Target, a RelE/ParE family toxin from Sphingomonas: MGASGGDQAALAGRTRPVKVRWSARATADVQRLWLFAADRDIGLAERLEDELRQRAELLAAFPNMGRRISDNGHREISLVNLQCILRYRLADDVILIIRVHHARENRETP
Starting binder, a nanobody: QVQLVESGGGLVQAGGSLRLSCAASGYTSSIAAYGWYRQAPGKERELVAGIILRRGLYYYADSVKGRFTISRDNAKNTVYLQMNSLKPEDTAVYYCAAKQGIYTYDRYWGQGTQVTVSS

The two are predicted to dock like this:
């Protein structure tokens, strides 16, 4: 789970596609969180996937929705239902998801 | 191809309410998402609330959660922003935007409506 799940709509001459991409570290973060959830309850893991997909879709629609967290262009959104934070940045036509981590982990890292 | 016209702005005392409307016309059946943005003098335009129509996914900026509500009337091709408990810092020009695709940067903008909240 990391790439966009839908067709990129390309309108001739009028649209620039937005791509949502997941860094290797973000992909590993999601895998770790998924395994932790699935070990407890497969329904939790499925909910994690659904929430991440929904938030990625919102992010594609509204790239600036996250709050700026530094001068380097990084932004964050809170996934309150999962108690997770998604960190990303904007580069040209790409939204790059850099990290997904539990909110308590975030207090120790940045 | 899509035209957006905002209305409902005005002068209101702090603590009051306003309801903004965004009427869409033209090729509206393809609209996938609407957003309400605002811009105060000297500041960048910021997203206040958004909706993805097919999924009913909503977004609200932290500064307006619990006070503002975005909603839609499909029959009239109109999106609303109900603004309650208004504060002076909500003073701005409010813009409606519409997107025909979720995974595109292109969007249509209205001309904006002024909201002024006096203390």
């Amino acid at each position: 789970m990391g790439a966009s799940g839908g067709d990129q709509a390309a309108l001739a001459g009028r649209t620039r596609p937005v791509k949502v991409r997941w860094s290797a570290r973000a992909t590993a973060d999601v895998q770790r969180l998924w395994l932790f959830a699935a070990d407890r309850d497969i329904g939790l893991a499925e909910r994690l996937e659904d929430e991440l997909r929904q938030r990625a879709e919102l992010l594609a629609a509204f790239p600036n929705m996250g709050r700026r967290i530094s001068d380097n262009g990084h932004r964050e959104i809170s996934l309150v239902n999962l108690q997770c934070i998604l960190r990303y940045r904007l580069a040209d036509d790409v939204i790059l998801i850099i990290r997904v981590h539990h909110a308590r982990e975030n207090r120790e890292t940045p | 191809q899509v035209q957006l016209v905002e209305s409902g702005g005005g002068l209101v005392q702090a603590g009051g309410s306003l309801r903004l409307s965004c009427a869409a016309s033209g090729y509206t059946s393809s609209i996938a998402a609407y957003g309400w943005y605002r811009q105060a003098p000297g500041k960048e335009r910021e997203l206040v609330a958004g909706i993805i129509l097919r999924r009913g996914l909503y977004y609200y900026a932290d500064s307006v959660k619990g006070r503002f509500t975005i909603s839609r009337d499909n029959a009239k091709n109109t999106v609303y922003l109900q603004m309650n408990s208004l504060k002076p810092e909500d003073t701005a020009v409010y813009y409606c935007a519409a997107k025909q695709g979720i995974y595109t940067y292109d969007r249509y903008w209205g001309q904006g409506t002024q909201v002024t909240v006096s203390s």

RelE/ParE proteins are the toxin halves of bacterial toxin-antitoxin pairs. The nanobody sits against two neighboring surfaces of this one. The first is a helical patch around the target's Gln54, Glu57, Leu58, Ala60 and Ala61, running into a loop with Phe62, Pro63, Met65 and Arg68. The second is the loop from Arg14 to Val18, which is polar and carries positive charge. Residues are numbered sequentially along each chain.

In the starting model, the binder's CDR2 covers the helix: Ile52 and Leu57 lie on its greasy parts, Arg55 pairs with the target's Glu57, and Tyr59 reaches the backbone of Met65. In CDR3, Ile102 nestles against Glu57, Ala60 and Ala61, while Tyr103 and Tyr105 pair backbone to backbone with Val18 and Arg16. Framework residues Glu44 and Leu47 add a salt bridge to Arg68 and contacts with Phe62 and Met65. The structures are all models, and the effect of each change was inferred from how a structure prediction model rated the interface, not measured in a laboratory.

The first step changed threonine 104 to isoleucine, in CDR3. The substitution is predicted to be deleterious, so the starting design stayed the best design so far. Threonine had rested against the target's Thr15; isoleucine could not be placed reliably. A likely reason is that isoleucine is greasy and lacks the hydroxyl that suits this polar loop.

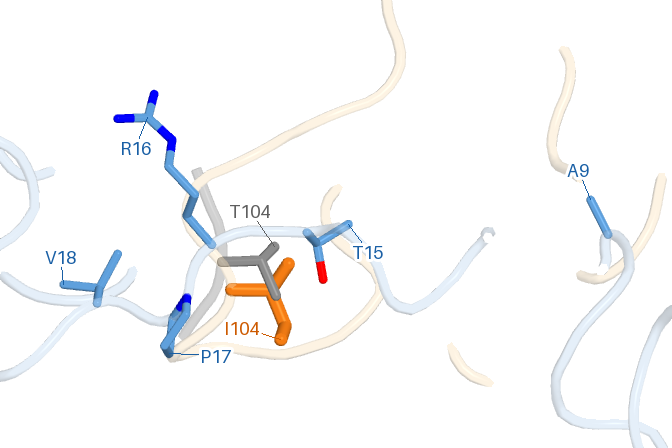
Threonine 104 to isoleucine, near the target's Thr15, Arg16 and Pro17, with the old side chain in gray, the new one in orange and the target's residues in blue. Here and below, any dashes link polar atoms that lie close in one sampled model; the discussion ignores those that don't recur across predictions.

The second step combined glycine 50 to arginine, threonine 104 to tyrosine and aspartate 106 to proline. Together they weakened the modelled interaction, and the starting design was kept. Gly50 had only grazed the target's Phe62, but Asp106 had bonded through its side chain to the backbone of Thr15. Proline has no side chain group that could do that, which may be part of the loss, though the three changes cannot be separated.

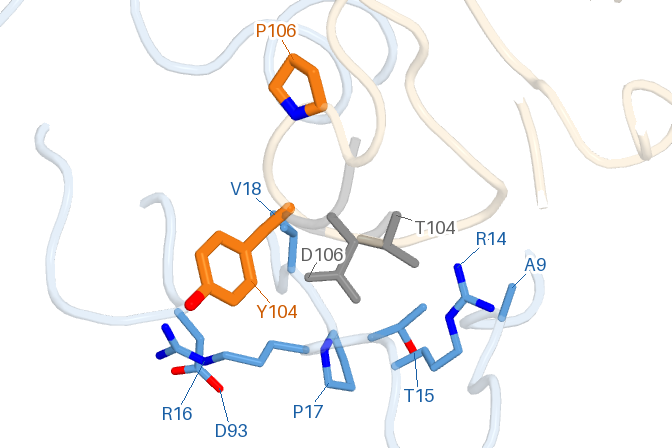
Threonine 104 to tyrosine and aspartate 106 to proline, laid onto the earlier design's pose, near the target's Arg14, Thr15 and Arg16.

Next came arginine 55 to lysine with isoleucine 102 to valine. The pair is predicted to be neutral, and the best design so far did not change. Lysine kept the salt bridge to the target's Glu57, as expected from a side chain of the same charge. Valine, one carbon smaller, still touched Ala61 but no longer Glu57 or Ala60.

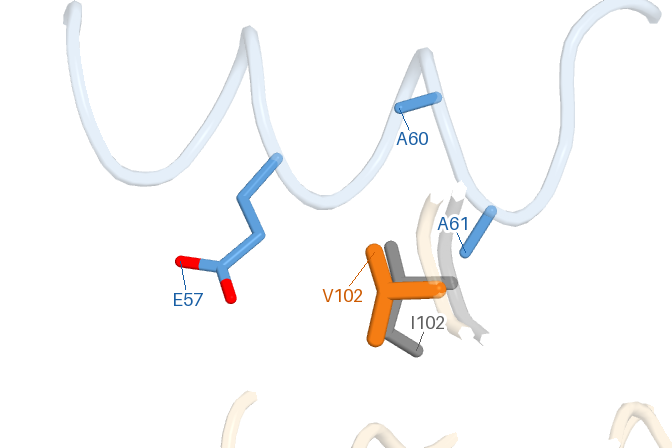
Isoleucine 102 to valine, beside the target's Glu57, Ala60 and Ala61.

In the fourth step, glycine 35 became threonine, isoleucine 102 phenylalanine and threonine 104 tyrosine. The modelled interaction became far weaker, and the design was set aside. Ile102 had filled a small space against Glu57, Ala60 and Ala61, and the larger phenylalanine may not fit there. Gly35, in CDR1, had just brushed Phe62. Any of the three changes could carry the blame.

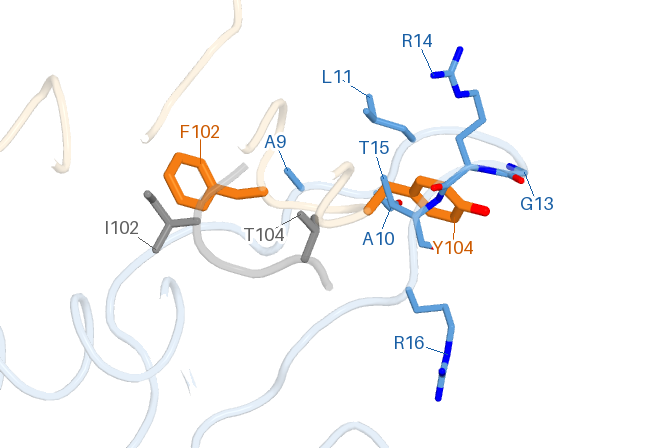
Isoleucine 102 to phenylalanine and threonine 104 to tyrosine, laid onto the earlier design's pose, near the target's Ala10, Arg14 and Thr15.

The fifth step joined glycine 35 to asparagine, tyrosine 105 to valine and aspartate 106 to tyrosine. This set is predicted to be deleterious, leaving the starting design in place. Tyr105 had covered the target's Arg16 and Val18, and Asp106 had held the backbone of Thr15. Valine offers a much smaller surface than tyrosine, and the new tyrosine at 106 lacks aspartate's negative charge, so both may have contributed.

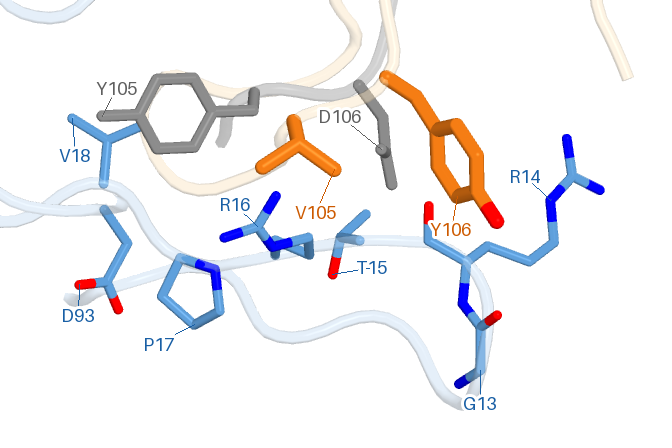
Tyrosine 105 to valine and aspartate 106 to tyrosine, laid onto the earlier design's pose, near the target's Thr15, Arg16 and Val18.

Glycine 50 to alanine and tyrosine 103 to asparagine followed. A large loss in predicted binding resulted, and the pair was not carried forward. Tyr103 had lain on the target's Ala60 while its backbone paired with Val18. Asparagine is smaller and more polar, a poor substitute for an aromatic ring on alanine, but the change at Gly50 was made at the same time.

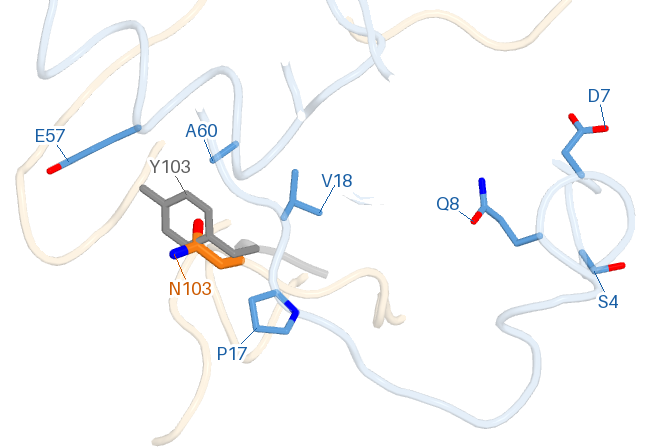
Tyrosine 103 to asparagine, near the target's Val18, Glu57 and Ala60.

The seventh step paired leucine 57 to asparagine, in CDR2, with threonine 104 to tyrosine. Here too the modelled interaction became far weaker, and the starting design remained the reference. Leu57 had packed against the target's Gln54 and Leu58. Swapping a greasy side chain for a polar one probably costs contact with Leu58, though tyrosine 104 may share the fault.

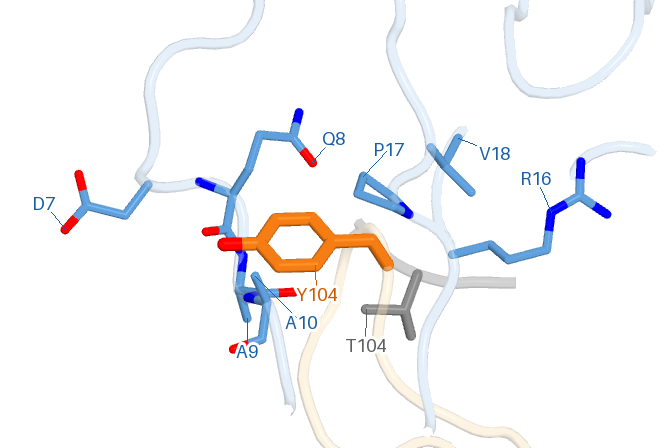
Threonine 104 to tyrosine, laid onto the earlier design's pose, near the target's Ala9, Arg16 and Pro17.

Aspartate 106 to glycine was tried alone. It is predicted to be deleterious, so aspartate was retained. Glycine has no side chain with which to replace the bond to Thr15's backbone, and no negative charge to set beside the target's arginines. With nothing else altered, the loss belongs to this position.

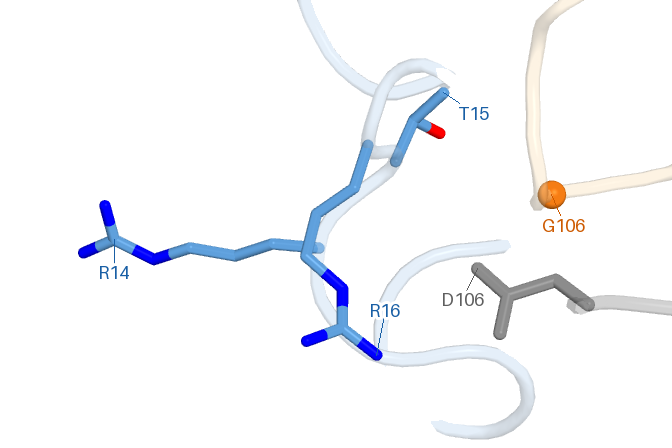
Aspartate 106 to glycine, near the target's Arg14, Thr15 and Arg16.

Tyrosine 34 to leucine, arginine 55 to proline and tyrosine 59 to histidine were then made together. Their combined effect is predicted to be neutral, and the best design so far stood. Histidine kept both the bond to Met65's backbone and the packing on that residue, while leucine 34 still skimmed Phe62. Proline lost the salt bridge to Glu57, yet the set as a whole cost nothing noticeable.

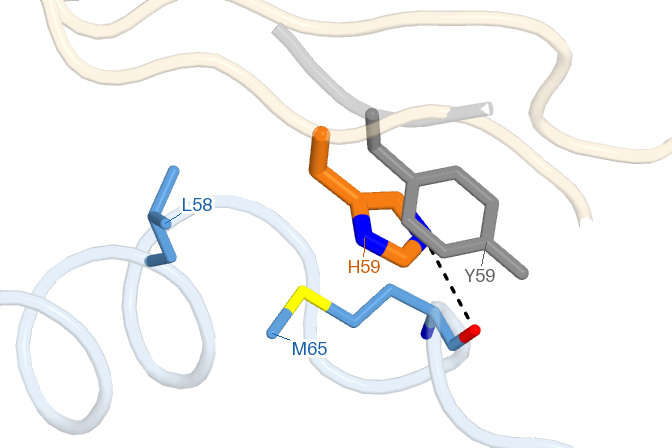
Tyrosine 59 to histidine, beside the target's Leu58 and Met65.

The tenth step changed two CDR1 neighbors, tyrosine 34 to valine and glycine 35 to leucine. The modelled interaction weakened greatly, and both changes were dropped. Each original residue had only light contact with the target's Phe62, so lost contacts do not explain the size of the drop. Leucine's bulk in place of glycine may have disturbed the loop.

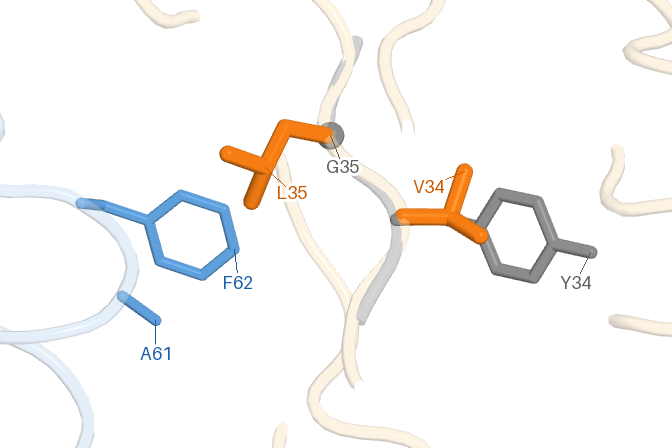
Tyrosine 34 to valine and glycine 35 to leucine, laid onto the earlier design's pose, near the target's Ala61 and Phe62.

Glycine 101 to asparagine and tyrosine 105 to arginine came next, both in CDR3. The pair is predicted to be beneficial, and it became the best design so far. Arginine 105 kept the backbone pairing with Arg16, bonded to the backbone of Asp92 and formed a salt bridge with Asp93. That opposite charge is a plausible source of the gain. Asparagine 101 made no steady contact, so its share is unknown.

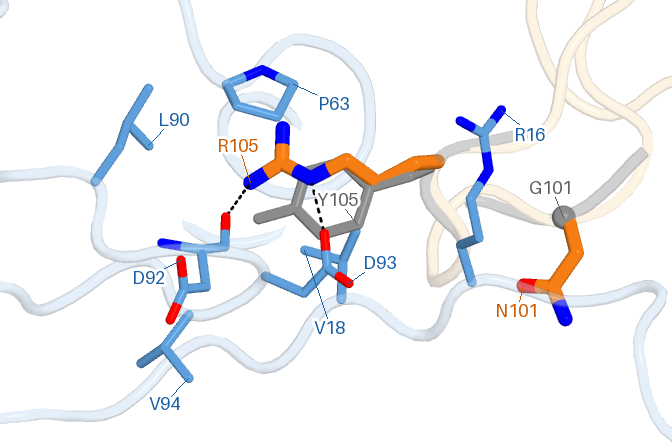
Tyrosine 105 to arginine and glycine 101 to asparagine, near the target's Arg16, Asp92 and Asp93.

From this new design, isoleucine 102 was changed to leucine and arginine 105 back to tyrosine. Predicted binding fell sharply, and the arginine design was kept. The reversal gave up the charged partner for Asp93. Leucine is the same size as isoleucine but differently branched, and may sit less well against Glu57 and Ala61; the two effects cannot be told apart.

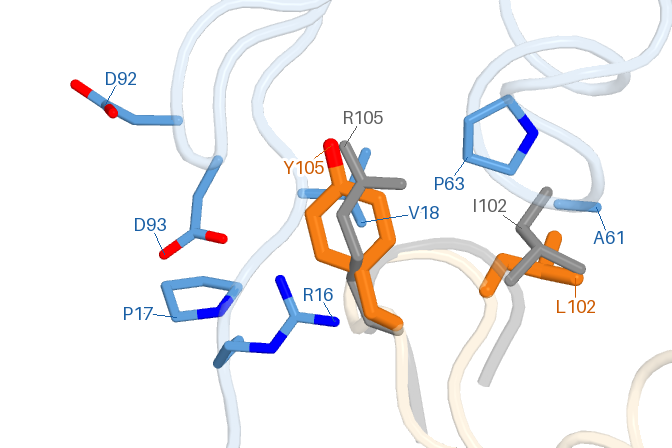
Arginine 105 to tyrosine and isoleucine 102 to leucine, near the target's Arg16, Ala61 and Asp93.

Arginine 55 to asparagine was a single substitution in CDR2. The modelled interaction got stronger, and asparagine was carried forward. Arginine had formed salt bridges with the target's Asp50 and Glu57; asparagine made one hydrogen bond to Glu57. The contacts alone do not explain why fewer of them should score better.

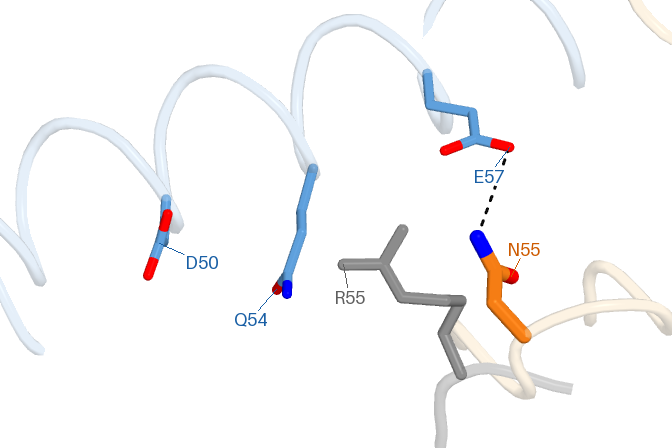
Arginine 55 to asparagine, near the target's Asp50, Gln54 and Glu57.

The next step put aspartate at tyrosine 34 and alanine at glycine 50. This pair is predicted to be strongly deleterious, and the asparagine 55 design stayed in front. Both positions had lightly touched the target's Phe62. A charged aspartate is a poor neighbor for that greasy ring, which may account for some of the loss.

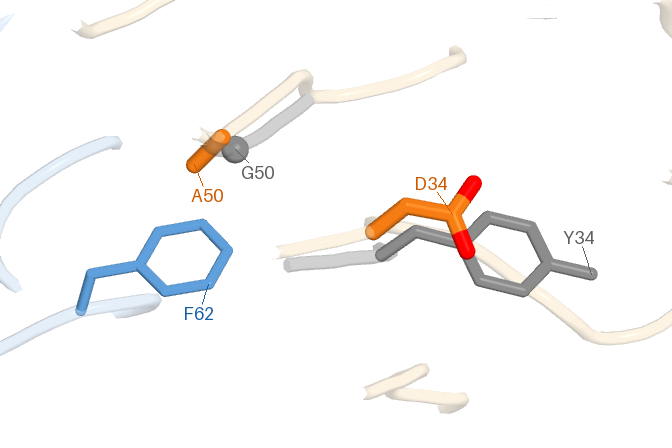
Tyrosine 34 to aspartate and glycine 50 to alanine, near the target's Phe62.

Tyrosine 59 to phenylalanine, tyrosine 103 to phenylalanine and threonine 104 to valine were then combined. The result was a weaker modelled interaction, and none was kept. Phenylalanine 103 preserved its contacts with Val18 and Ala60. Phenylalanine 59 still packed on Met65 but lost the bond to its backbone, and valine 104 moved from Arg16 and Pro17 to Thr15. All three changes remove a hydroxyl, and the loss of polar groups may matter here.

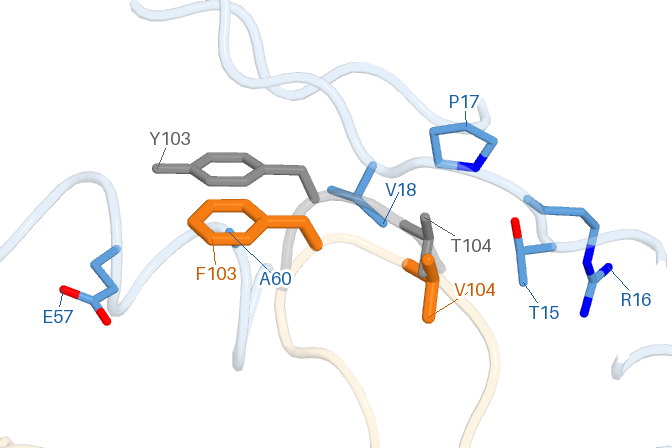
Tyrosine 103 to phenylalanine and threonine 104 to valine, near the target's Thr15, Val18 and Ala60.

Alanine 33 to serine, arginine 54 to lysine and arginine 107 to glutamate made up the following step. The set is predicted to be beneficial and became the best design so far. Serine still grazed Phe62, while lysine 54 and glutamate 107 had no steady contact. Thr104, itself unchanged, gained a bond to Arg16's backbone. Replacing a positive charge with a negative one near an arginine-rich loop may help, but the three changes were not separated.

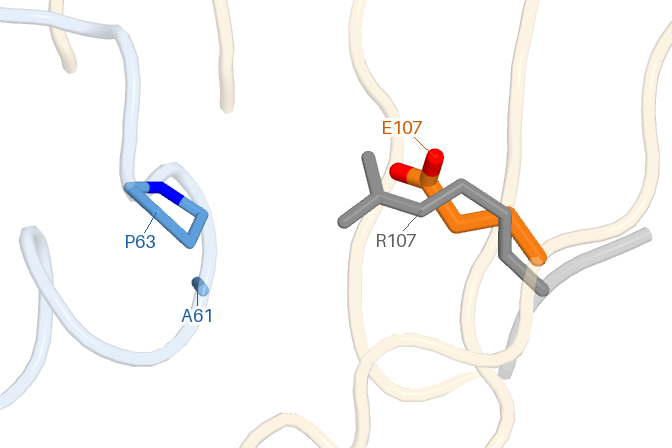
Arginine 107 to glutamate, near the target's Ala61 and Pro63.

Two reversals, serine 33 to alanine and asparagine 55 to arginine, were joined by arginine 105 to tryptophan. Together they are predicted to be deleterious, so the previous design held. Arginine 55 regained its salt bridge to Glu57. Tryptophan packed on Val18, Pro63 and Asp93 but gave up arginine's bonds to Arg16 and Asp92, and Thr104 and Asp106 lost theirs to Arg16. An uncharged ring probably cannot replace arginine's polar contacts.

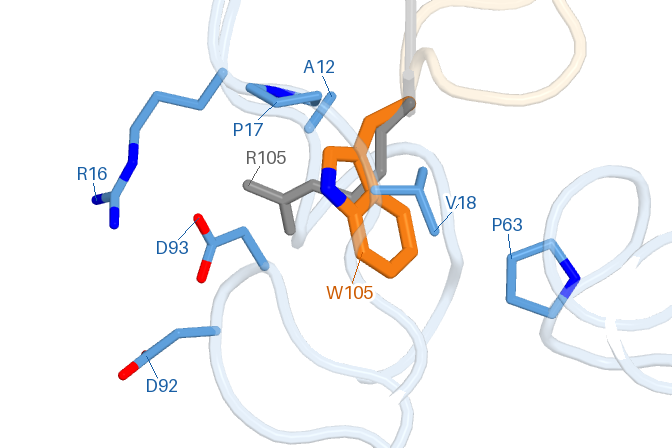
Arginine 105 to tryptophan, near the target's Arg16, Pro63 and Asp92.

Then serine 33 became aspartate and glycine 35 alanine. The modelled interaction became far weaker, and neither was kept. Both new side chains packed on the target's Phe62, but the backbone pairing of Arg105 with Arg16 disappeared, as did the bonds from Lys99 and Thr104. Placing a negative charge against a greasy ring may be part of the problem.

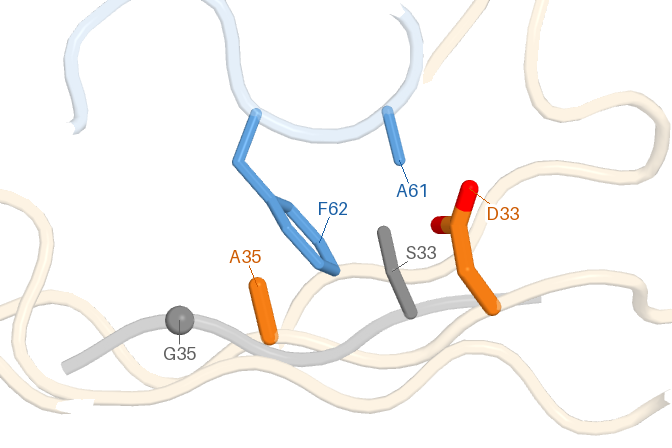
Serine 33 to aspartate and glycine 35 to alanine, near the target's Ala61 and Phe62.

The best design overall is therefore the one with serine 33, lysine 54, asparagine 55, asparagine 101, arginine 105 and glutamate 107, predicted to be far better than the start: QVQLVESGGGLVQAGGSLRLSCAASGYTSSIASYGWYRQAPGKERELVAGIILKNGLYYYADSVKGRFTISRDNAKNTVYLQMNSLKPEDTAVYYCAAKQNIYTRDEYWGQGTQVTVSS

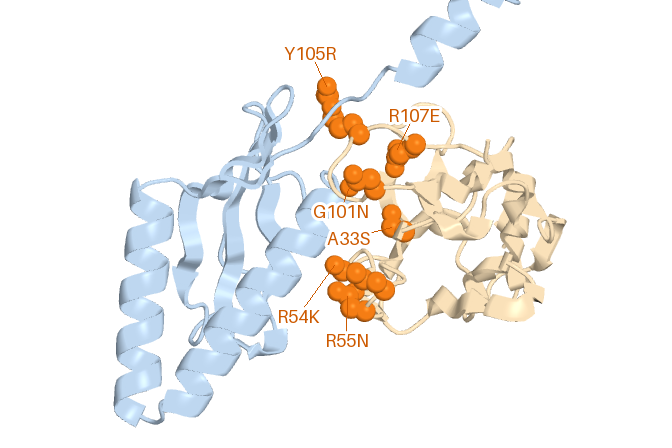
The whole final complex, with the target in pale blue, the binder in pale orange and the side chains that differ from the start as orange spheres.

What does this target want from a binder? Across its helix, the predictions favor compact greasy side chains. Isoleucine suits position 102: valine was tolerated in a neutral pair, while phenylalanine and leucine appeared only in sets that fared far worse. Leucine 57 belongs to the same surface, though its one replacement was never tested alone. At position 55, facing Glu57, asparagine is favored over arginine, so a salt bridge is not essential there. Position 59 seems to want a ring that can also hydrogen bond to Met65's backbone, as tyrosine and histidine do.

Along the loop from Arg14 to Val18, the predictions favor polar side chains. Aspartate 106 has the clearest support, since glycine alone was harmful. Threonine 104 is next: isoleucine alone was harmful, and tyrosine and valine never appeared in a set that held up. Arginine is the best residue seen at 105, within reach of Asp92 and Asp93, and an aromatic ring suits 103 on Ala60.

Near Phe62, the predictions advise restraint. Every set that altered glycine 35 or glycine 50 fared worse, as did both that brought aspartate to position 33 or 34, although partner changes leave the blame shared. The safest course is to leave those glycines alone, keep negative charge away from Phe62, and avoid trading the polar contacts at 104 and 106 for greasy bulk.